# Fitting a helical minibinder to a DinB-like domain

This site on a DinB-like domain-containing protein from unclassified Acidobacteriota posed a problem of mixed chemistry. Its helices carried lysines, arginines and aspartates among glycines, alanines and larger hydrophobic residues. A binder had to cover nonpolar surface while accommodating charged groups that are costly to remove from water.

Target sequence: MRSTVVFVAALAAGATAQTPPANTLTNGARMHYGMIKGYVTRAAAKMPEEHYGFRPTPEVRTFAQLIGHLADANYRLCSVLAGQDPATDAGIEKNKQAKPDLIKALGDSFAYCDQQYAAMTDAAGTPIVKFDAGGEGSRVPIQMPRLTVLAFHTGHAFEHYGNIVTYMRLKGVVPPSSEPPFGTYKPK

Starting 66-residue minibinder: MDEDALEDFLFRADILGNAYIQMVDAYREVKEGNIKDLEVYEILKEIYERDLKKYKDAYKALKATL

Co-folded model of the target and the binder:
């Protein structure tokens, strides 16, 4: 009499794989971009015009120059997302100093980036792209997946936003990232 | 439902919400006596109106797939 040995190894009980939604990576990048776009644009609006010329030391940009630099970087990096050659310097940092002019230039530069982020897909993000990361005609050659350019763009914007936070605090202005829902700091 | 149309609509909705907040904050500064922001308010209102148009177009496109 043969006893049927039916012990099936439970080794085939794998984790339930869930098919990811389409464009999971670019959707995450859009959310991250939306956060930093919100912080930068709100910071520019909140900083009083009399402080746009402020800088903590002579060796760093003024607040106006930081906003203009971010606007220029928007055009340069989002042109790479559009599959274009690295953009010519838009000259916003050099040529604009007044708050209303910088608010408009920043807003227009983000409207350009909004188009590129809206059009991105994970599939379109896989090709390697080359661009210059330097400003003002400097050549700093970089290559990376197009999808990674989204992270480079937002990372650069967060770097400068970290400086903007300090400038705002030094002038007694509460930064956007310290306001609800993500910030609850209440200065005495 | 077209998932691409839904994602575009949600992205445009987020953009519009941010533009609205900035415009309202600038208007509040004007009303509170920080009058030098009037030109900034008008620029932010123009940006809001541009984003509202994009939002409405995305809504129409999404609705057409339902």
């Amino acid at each position: 009499m043969r006893s049927t040995v039916v012990f099936v190894a439970a080794l085939a009980a794998g984790a339930t794989a869930q098919t990811p939604p389409a464009n999971t990576l670019t959707n995450g990048a859009r959310m991250h971009y939306g956060m930093i776009k919100g912080y930068v644009t709100r910071a520019a609006a909140k900083m009083p015009e009399e402080h746009y010329g402020f800088r903590p030391t002579p060796e760093v940009r003024t607040f106006a120059q930081l906003i203009g630099h971010l606007a220029d970087a928007n055009y340069r990096l989002c042109s790479v997302l559009a599959g274009q050659d690295p953009a010519t310097d838009a000259g916003i940092e050099k040529n604009k100093q007044a708050k209303p002019d910088l608010i408009k230039a920043l807003g227009d530069s983000f409207a350009y980036c909004d188009q590129q982020y809206a059009a991105m897909t994970d599939a379109a993000g896989t090709p390697i792209v080359k661009f210059d990361a330097g400003g003002e005609g400097s050549r700093v050659p970089i290559q990376m997946p197009r999808l990674t350019v989204l992270a480079f763009h937002t990372g650069h914007a967060f770097e400068h936003y970290g400086n903007i936070v300090t400038y705002m605090r030094l002038k007694g202005v509460v930064p956007p990232s310290s306001e609800p829902p993500f910030g609850t700091y209440k200065p005495k | 439902m077209d998932e691409d149309a839904l994602e575009d609509f949600l992205f445009r909705a987020d953009i519009l919400g941010n533009a609205y907040i900035q415009m309202v904050d600038a208007y509040r500064e004007v009303k509170e006596g920080n009058i030098k922001d009037l030109e900034v308010y008008e620029i932010l209102k123009e940006i809001y109106e541009r984003d509202l148009k994009k939002y409405k177009d995305a809504y129409k496109a999404l609705k057409a797939t339902l």

Every structure and binding outcome described here was computed, not measured. Each trial modified the best design so far, called the template, and was compared with it. Residues belong to the binder unless identified as the target's.

## Trial 1: Asp4 and Glu7

With asparagine in place of both Asp4 and Glu7, the design was predicted to bind far better and became the template. In the first helix, Asp4 had only grazed target Asn23, whereas Asn4 hydrogen-bonded to it. Position 7 still rested against target Asn27, while Phe11 lost contact with target Asp114. Neutral amides may have suited these target asparagines better than acids did, though the two replacements were not separated.

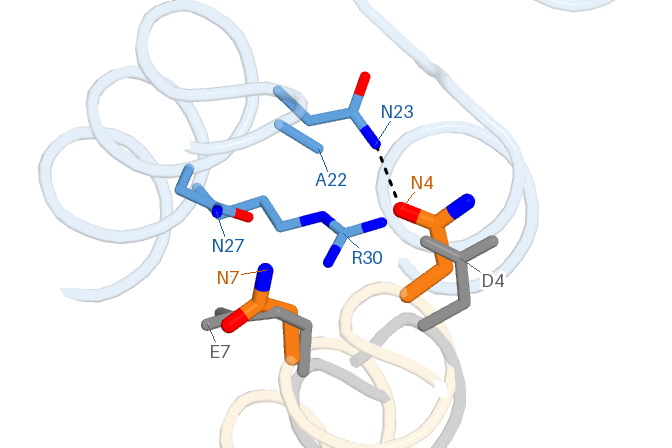
Asparagine in place of Asp4 and Glu7, with old side chains gray, new ones orange, and target Asn23 and Asn27 blue. Here and below, any dashes link polar atoms that lie close in one sampled model; the description keeps to bonds found in a majority of the models.

## Trial 2: Ile15

Methionine in place of Ile15 made binding far less likely, by the model. Ile15, in the first helix, had lain against target Asp114, but the variant could not be placed reliably. A longer, more flexible side chain may have fitted poorly, although no dependable contacts supported that explanation.

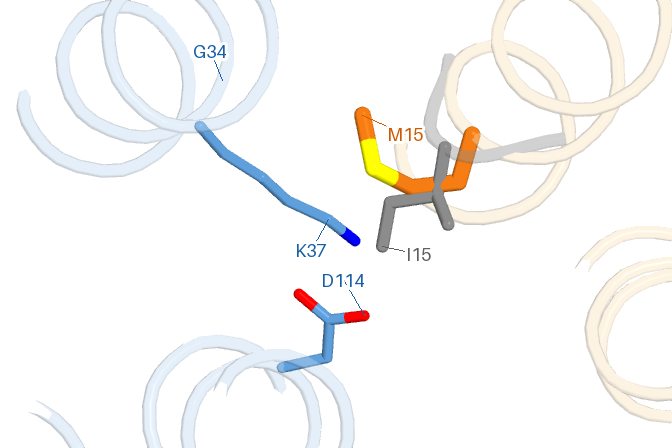
Methionine in place of Ile15, overlaid on the template's pose near target Lys37 and Asp114.

## Trial 3: Glu3 and Phe11

Tyrosine in place of Glu3, with tryptophan in place of Phe11, was far inferior by the score. Glu3 had brushed target Pro21 and Ala22, while Phe11 had nestled among target Arg30, Tyr33, Tyr117 and Ala118. No trustworthy complex emerged. The larger ring might have crowded that patch, but either replacement could have been responsible.

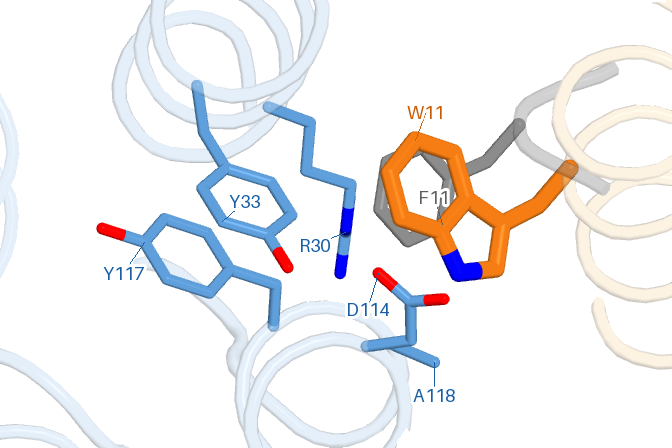
Tryptophan in place of Phe11, with target Arg30, Tyr33 and Tyr117.

## Trial 4: Asn4

The variant with glutamate in place of Asn4 was predicted to bind far worse. The hydrogen bond to target Asn23 disappeared, Glu4 found no lasting partner, and Asn7 lost contact with target Asn27. Unlike either acid tried here, asparagine can donate a side-chain hydrogen bond, which plausibly secured this end of the helix.

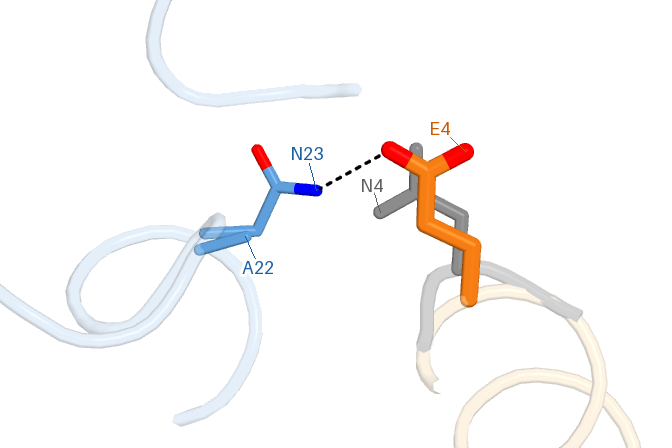
Glutamate in place of Asn4, with target Ala22 and Asn23.

## Trial 5: Ile15 and Gln22

By the model, valine in place of Ile15 and lysine in place of Gln22 left the design far less likely to bind. Ile15 had touched target Asp114, and Gln22 had hydrogen-bonded to target Thr41 while leaning on target Arg42. The variant's placement was uncertain, so repulsion between lysine and that arginine remained a guess, as did poorer packing by valine.

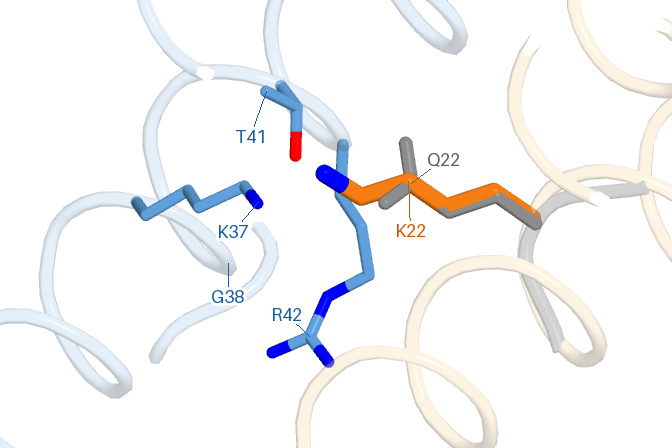
Lysine in place of Gln22, overlaid on the template's pose near target Thr41 and Arg42.

## Trial 6: Glu3

Tyrosine in place of Glu3, this time alone, proved far inferior by the score. Faint contacts with target Pro21 and Ala22 gave way to no persistent contact, which hardly explained so large a drop. This replacement could therefore have accounted for trial 3, leaving the effect of Trp11 unknown.

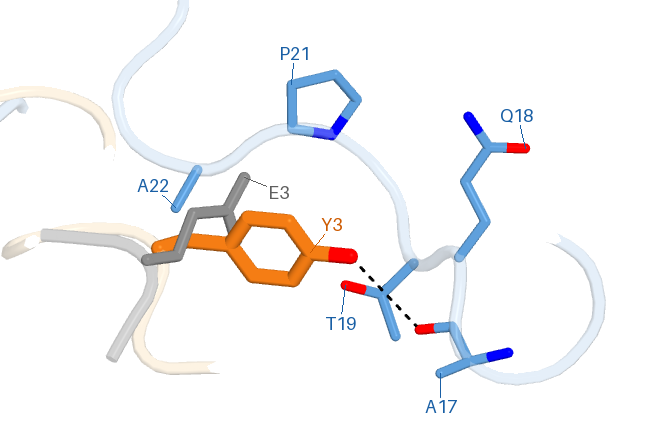
Tyrosine in place of Glu3, with target Pro21 and Ala22.

## Trial 7: Asp37 and Val40

With tryptophan in place of both Asp37 and Val40, predicted binding was far worse. In the second helix, Val40 had fitted against target Lys99 and Ile103, and Asp37 had just reached the same lysine. The model found no convincing arrangement, perhaps because two bulky rings prevented close approach.

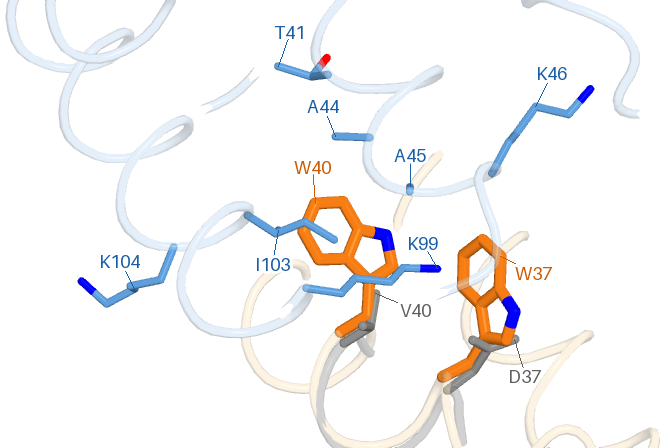
Tryptophan in place of Asp37 and Val40, overlaid on the template's pose near target Lys99 and Ile103.

## Trial 8: Ile15 and Gln22

Glutamine in place of Ile15, with threonine in place of Gln22, was inferior by the score. Position 15 exchanged contact with target Asp114 for packing and a hydrogen bond with target Lys37. Thr22 still touched target Thr41 and Arg42 but lacked glutamine's hydrogen bond. The cost could not be assigned to either replacement alone.

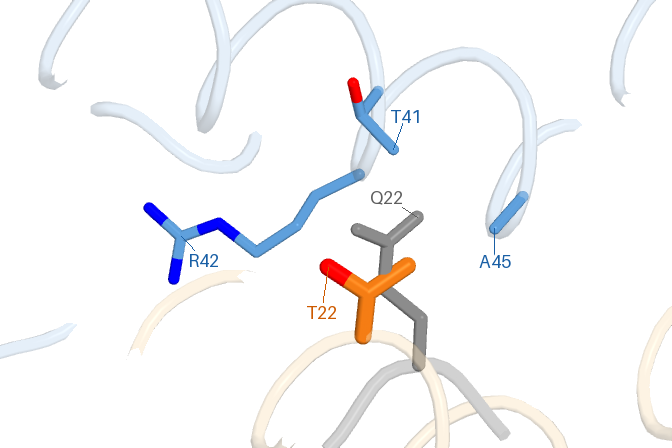
Threonine in place of Gln22, with target Thr41 and Arg42.

## Trial 9: Phe11 and Ile47

A design carrying tyrosine in place of Phe11 and methionine in place of Ile47 was far less likely to bind, by the model. Phe11 had sat against target Tyr33 and Tyr117, while Ile47 had skimmed target Ile103 and Gly107. Burying a hydroxyl without a partner might have been costly, but two replacements and an unreliable pose left the cause open.

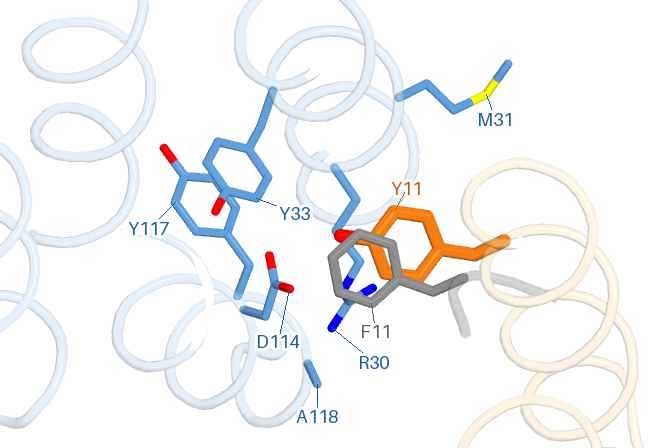
Tyrosine in place of Phe11, with target Arg30, Tyr33 and Tyr117.

## Trial 10: Gln22

Proline in place of Gln22 gave a design predicted to bind better, and it became the template. Position 22 lost its hydrogen bond to target Thr41 but stayed against target Arg42, now joined by Ile21. Asn18 gained a hydrogen bond to the backbone of target Gly34 and contact with target Gly38. Proline often distorts helices, and here it may have let neighboring residues settle closer to the target.

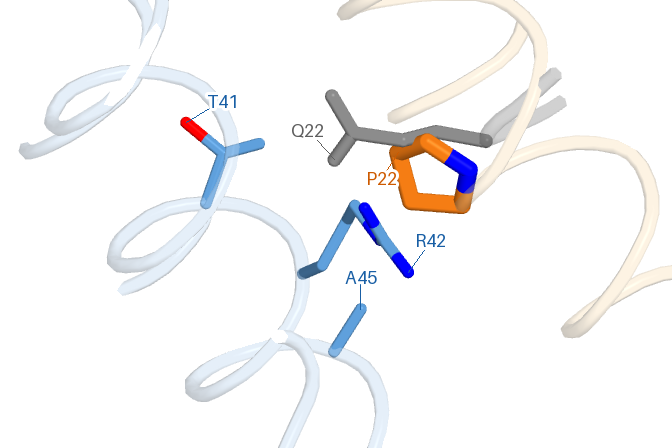
Proline in place of Gln22, with target Thr41 and Arg42.

## Trial 11: Arg12 and Asp37

Tryptophan in place of Arg12, with glutamate in place of Asp37, was superior by the score, and both entered the template. Trp12 lay against target Asp114 and Ala118, which arginine had scarcely reached. Glu37 turned a marginal contact with target Lys99 into a salt bridge, and Ile15 gained contact with target Lys37. The broad ring and the longer acid could each have contributed.

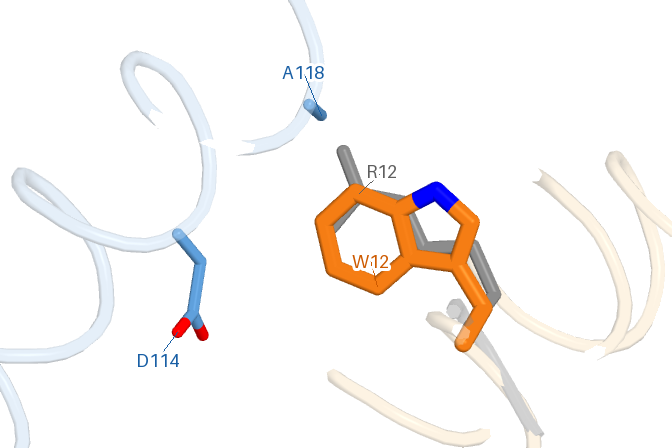
Tryptophan in place of Arg12, with target Asp114 and Ala118.

## Trial 12: Asp25 and Ala61

Glutamate in place of Asp25 and lysine in place of Ala61 left predicted binding about the same, so the template stood. Neither original residue had consistently touched the target. Lys61 remained uninvolved, while Glu25 approached target Glu179, a like-charge pairing with no evident net cost.

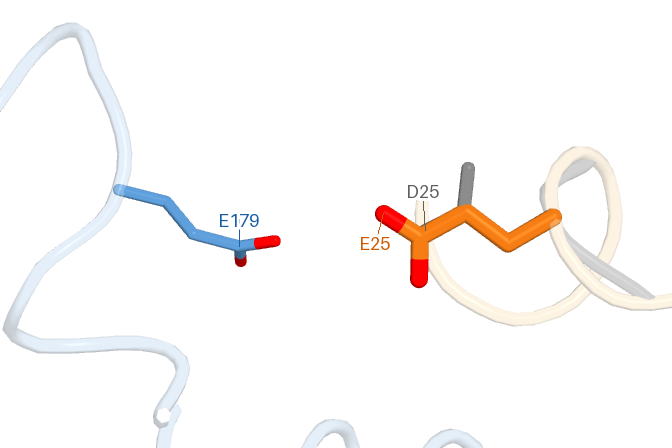
Glutamate in place of Asp25, with target Glu179.

## Trial 13: Asn18 and Ile43

With glutamate in place of both Asn18 and Ile43, binding was less likely, by the model. Position 18 gained a salt bridge to target Arg42 but lost its hydrogen bond to the backbone of target Gly34. Position 43 still touched target Pro100 and Lys104 but no longer target Ile103. The new charge pair apparently did not repay those losses.

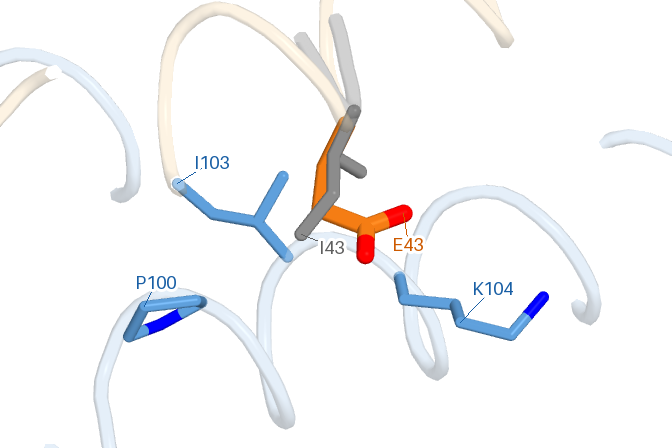
Glutamate in place of Ile43, with target Pro100, Ile103 and Lys104.

## Trial 14: Glu39 and Ile43

Phenylalanine in place of Glu39, with tyrosine in place of Ile43, was far inferior by the score. Phe39 stayed on target Pro100 and removed a like-charge pairing with target Asp101. Tyr43 lost target Pro100 but hydrogen-bonded to target Asp108 and the backbone of target Lys104. These seemingly reasonable contacts did not explain the drop, though the rings may have fitted poorly.

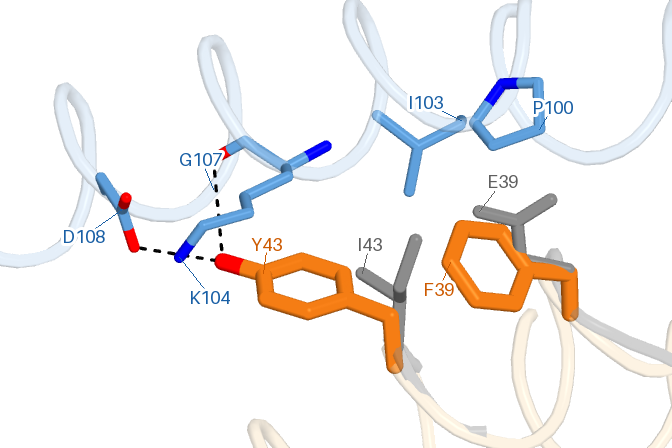
Phenylalanine in place of Glu39 and tyrosine in place of Ile43, with target Pro100, Lys104 and Asp108.

## Trial 15: Ile21

Tyrosine in place of Ile21 was about level by the score and was not kept. Like isoleucine, it touched target Arg42, and it also reached target Pro181. Asp25 gained a salt bridge to target Arg42, while Ile15 lost contact with target Lys37. Gains and losses may have cancelled.

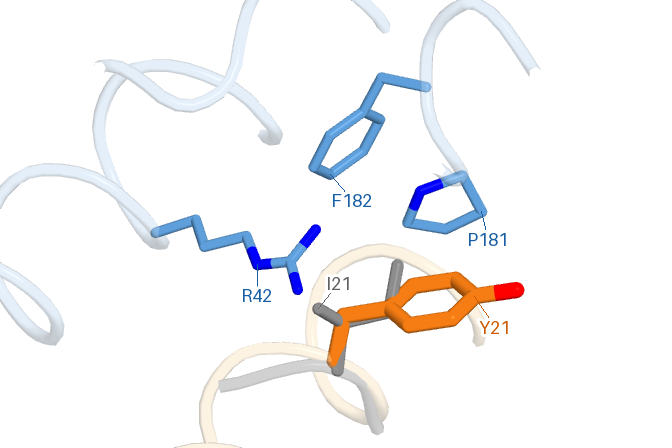
Tyrosine in place of Ile21, with target Arg42 and Pro181.

## Trial 16: Asp51

With lysine in place of Asp51, the design was predicted to bind far worse. In the second helix, Asp51 had sat near the like charge of target Asp114. Lysine formed a salt bridge there but also approached target Lys37, which lost its contact with Ile15. Relieving one repulsion seemed to have introduced a costlier one.

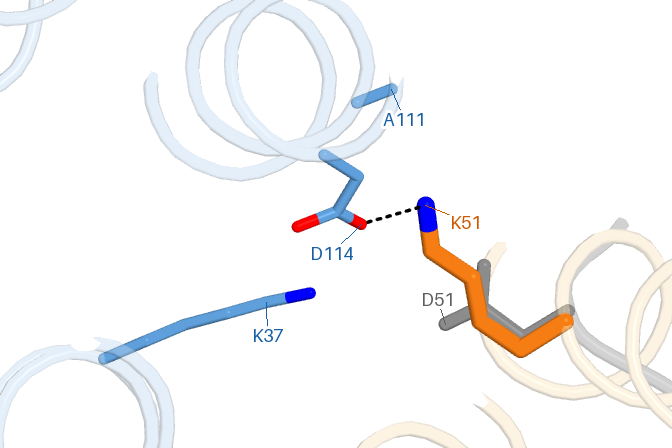
Lysine in place of Asp51, with target Lys37 and Asp114.

## The final design and the target's preferences

The best design was the template from trial 11, predicted to bind far better than the start. It carried the replacements Asn4, Asn7, Trp12, Pro22 and Glu37.

Final sequence: MDENALNDFLFWADILGNAYIPMVDAYREVKEGNIKELEVYEILKEIYERDLKKYKDAYKALKATL

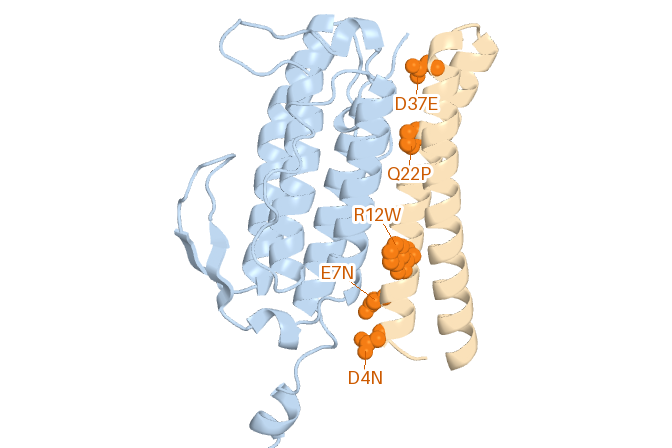
The final complex, with the target pale blue, the binder pale orange, and side chains differing from the start as orange spheres.

Along the first helix, the predictions favored neutral amides at positions 4 and 7, with the clearer evidence at 4. Phe11 occupied the patch around target Tyr33 and Tyr117, accompanied by the nonpolar Trp12 and Ile15, while Asp8 paired with target Arg30. Proline was preferred at 22, with Asn18 reaching the target backbone and Ile21 lying against target Arg42.

Along the second helix, the favored design placed aliphatic Val40, Ile43 and Leu44 around target Ile103. Salt bridges flanked them, from Glu37 to target Lys99 and from Arg50 to target Asp108. Asp8, Leu44 and Arg50 were never varied, so their roles rested on modelled contacts alone.

The predictions argued against Tyr3, Glu4, Met15 and Lys51 individually, and against paired aromatic replacements on the second helix. They favored preserving the fit of neighboring residues, since an added hydrogen bond or salt bridge often failed to help when other contacts were lost.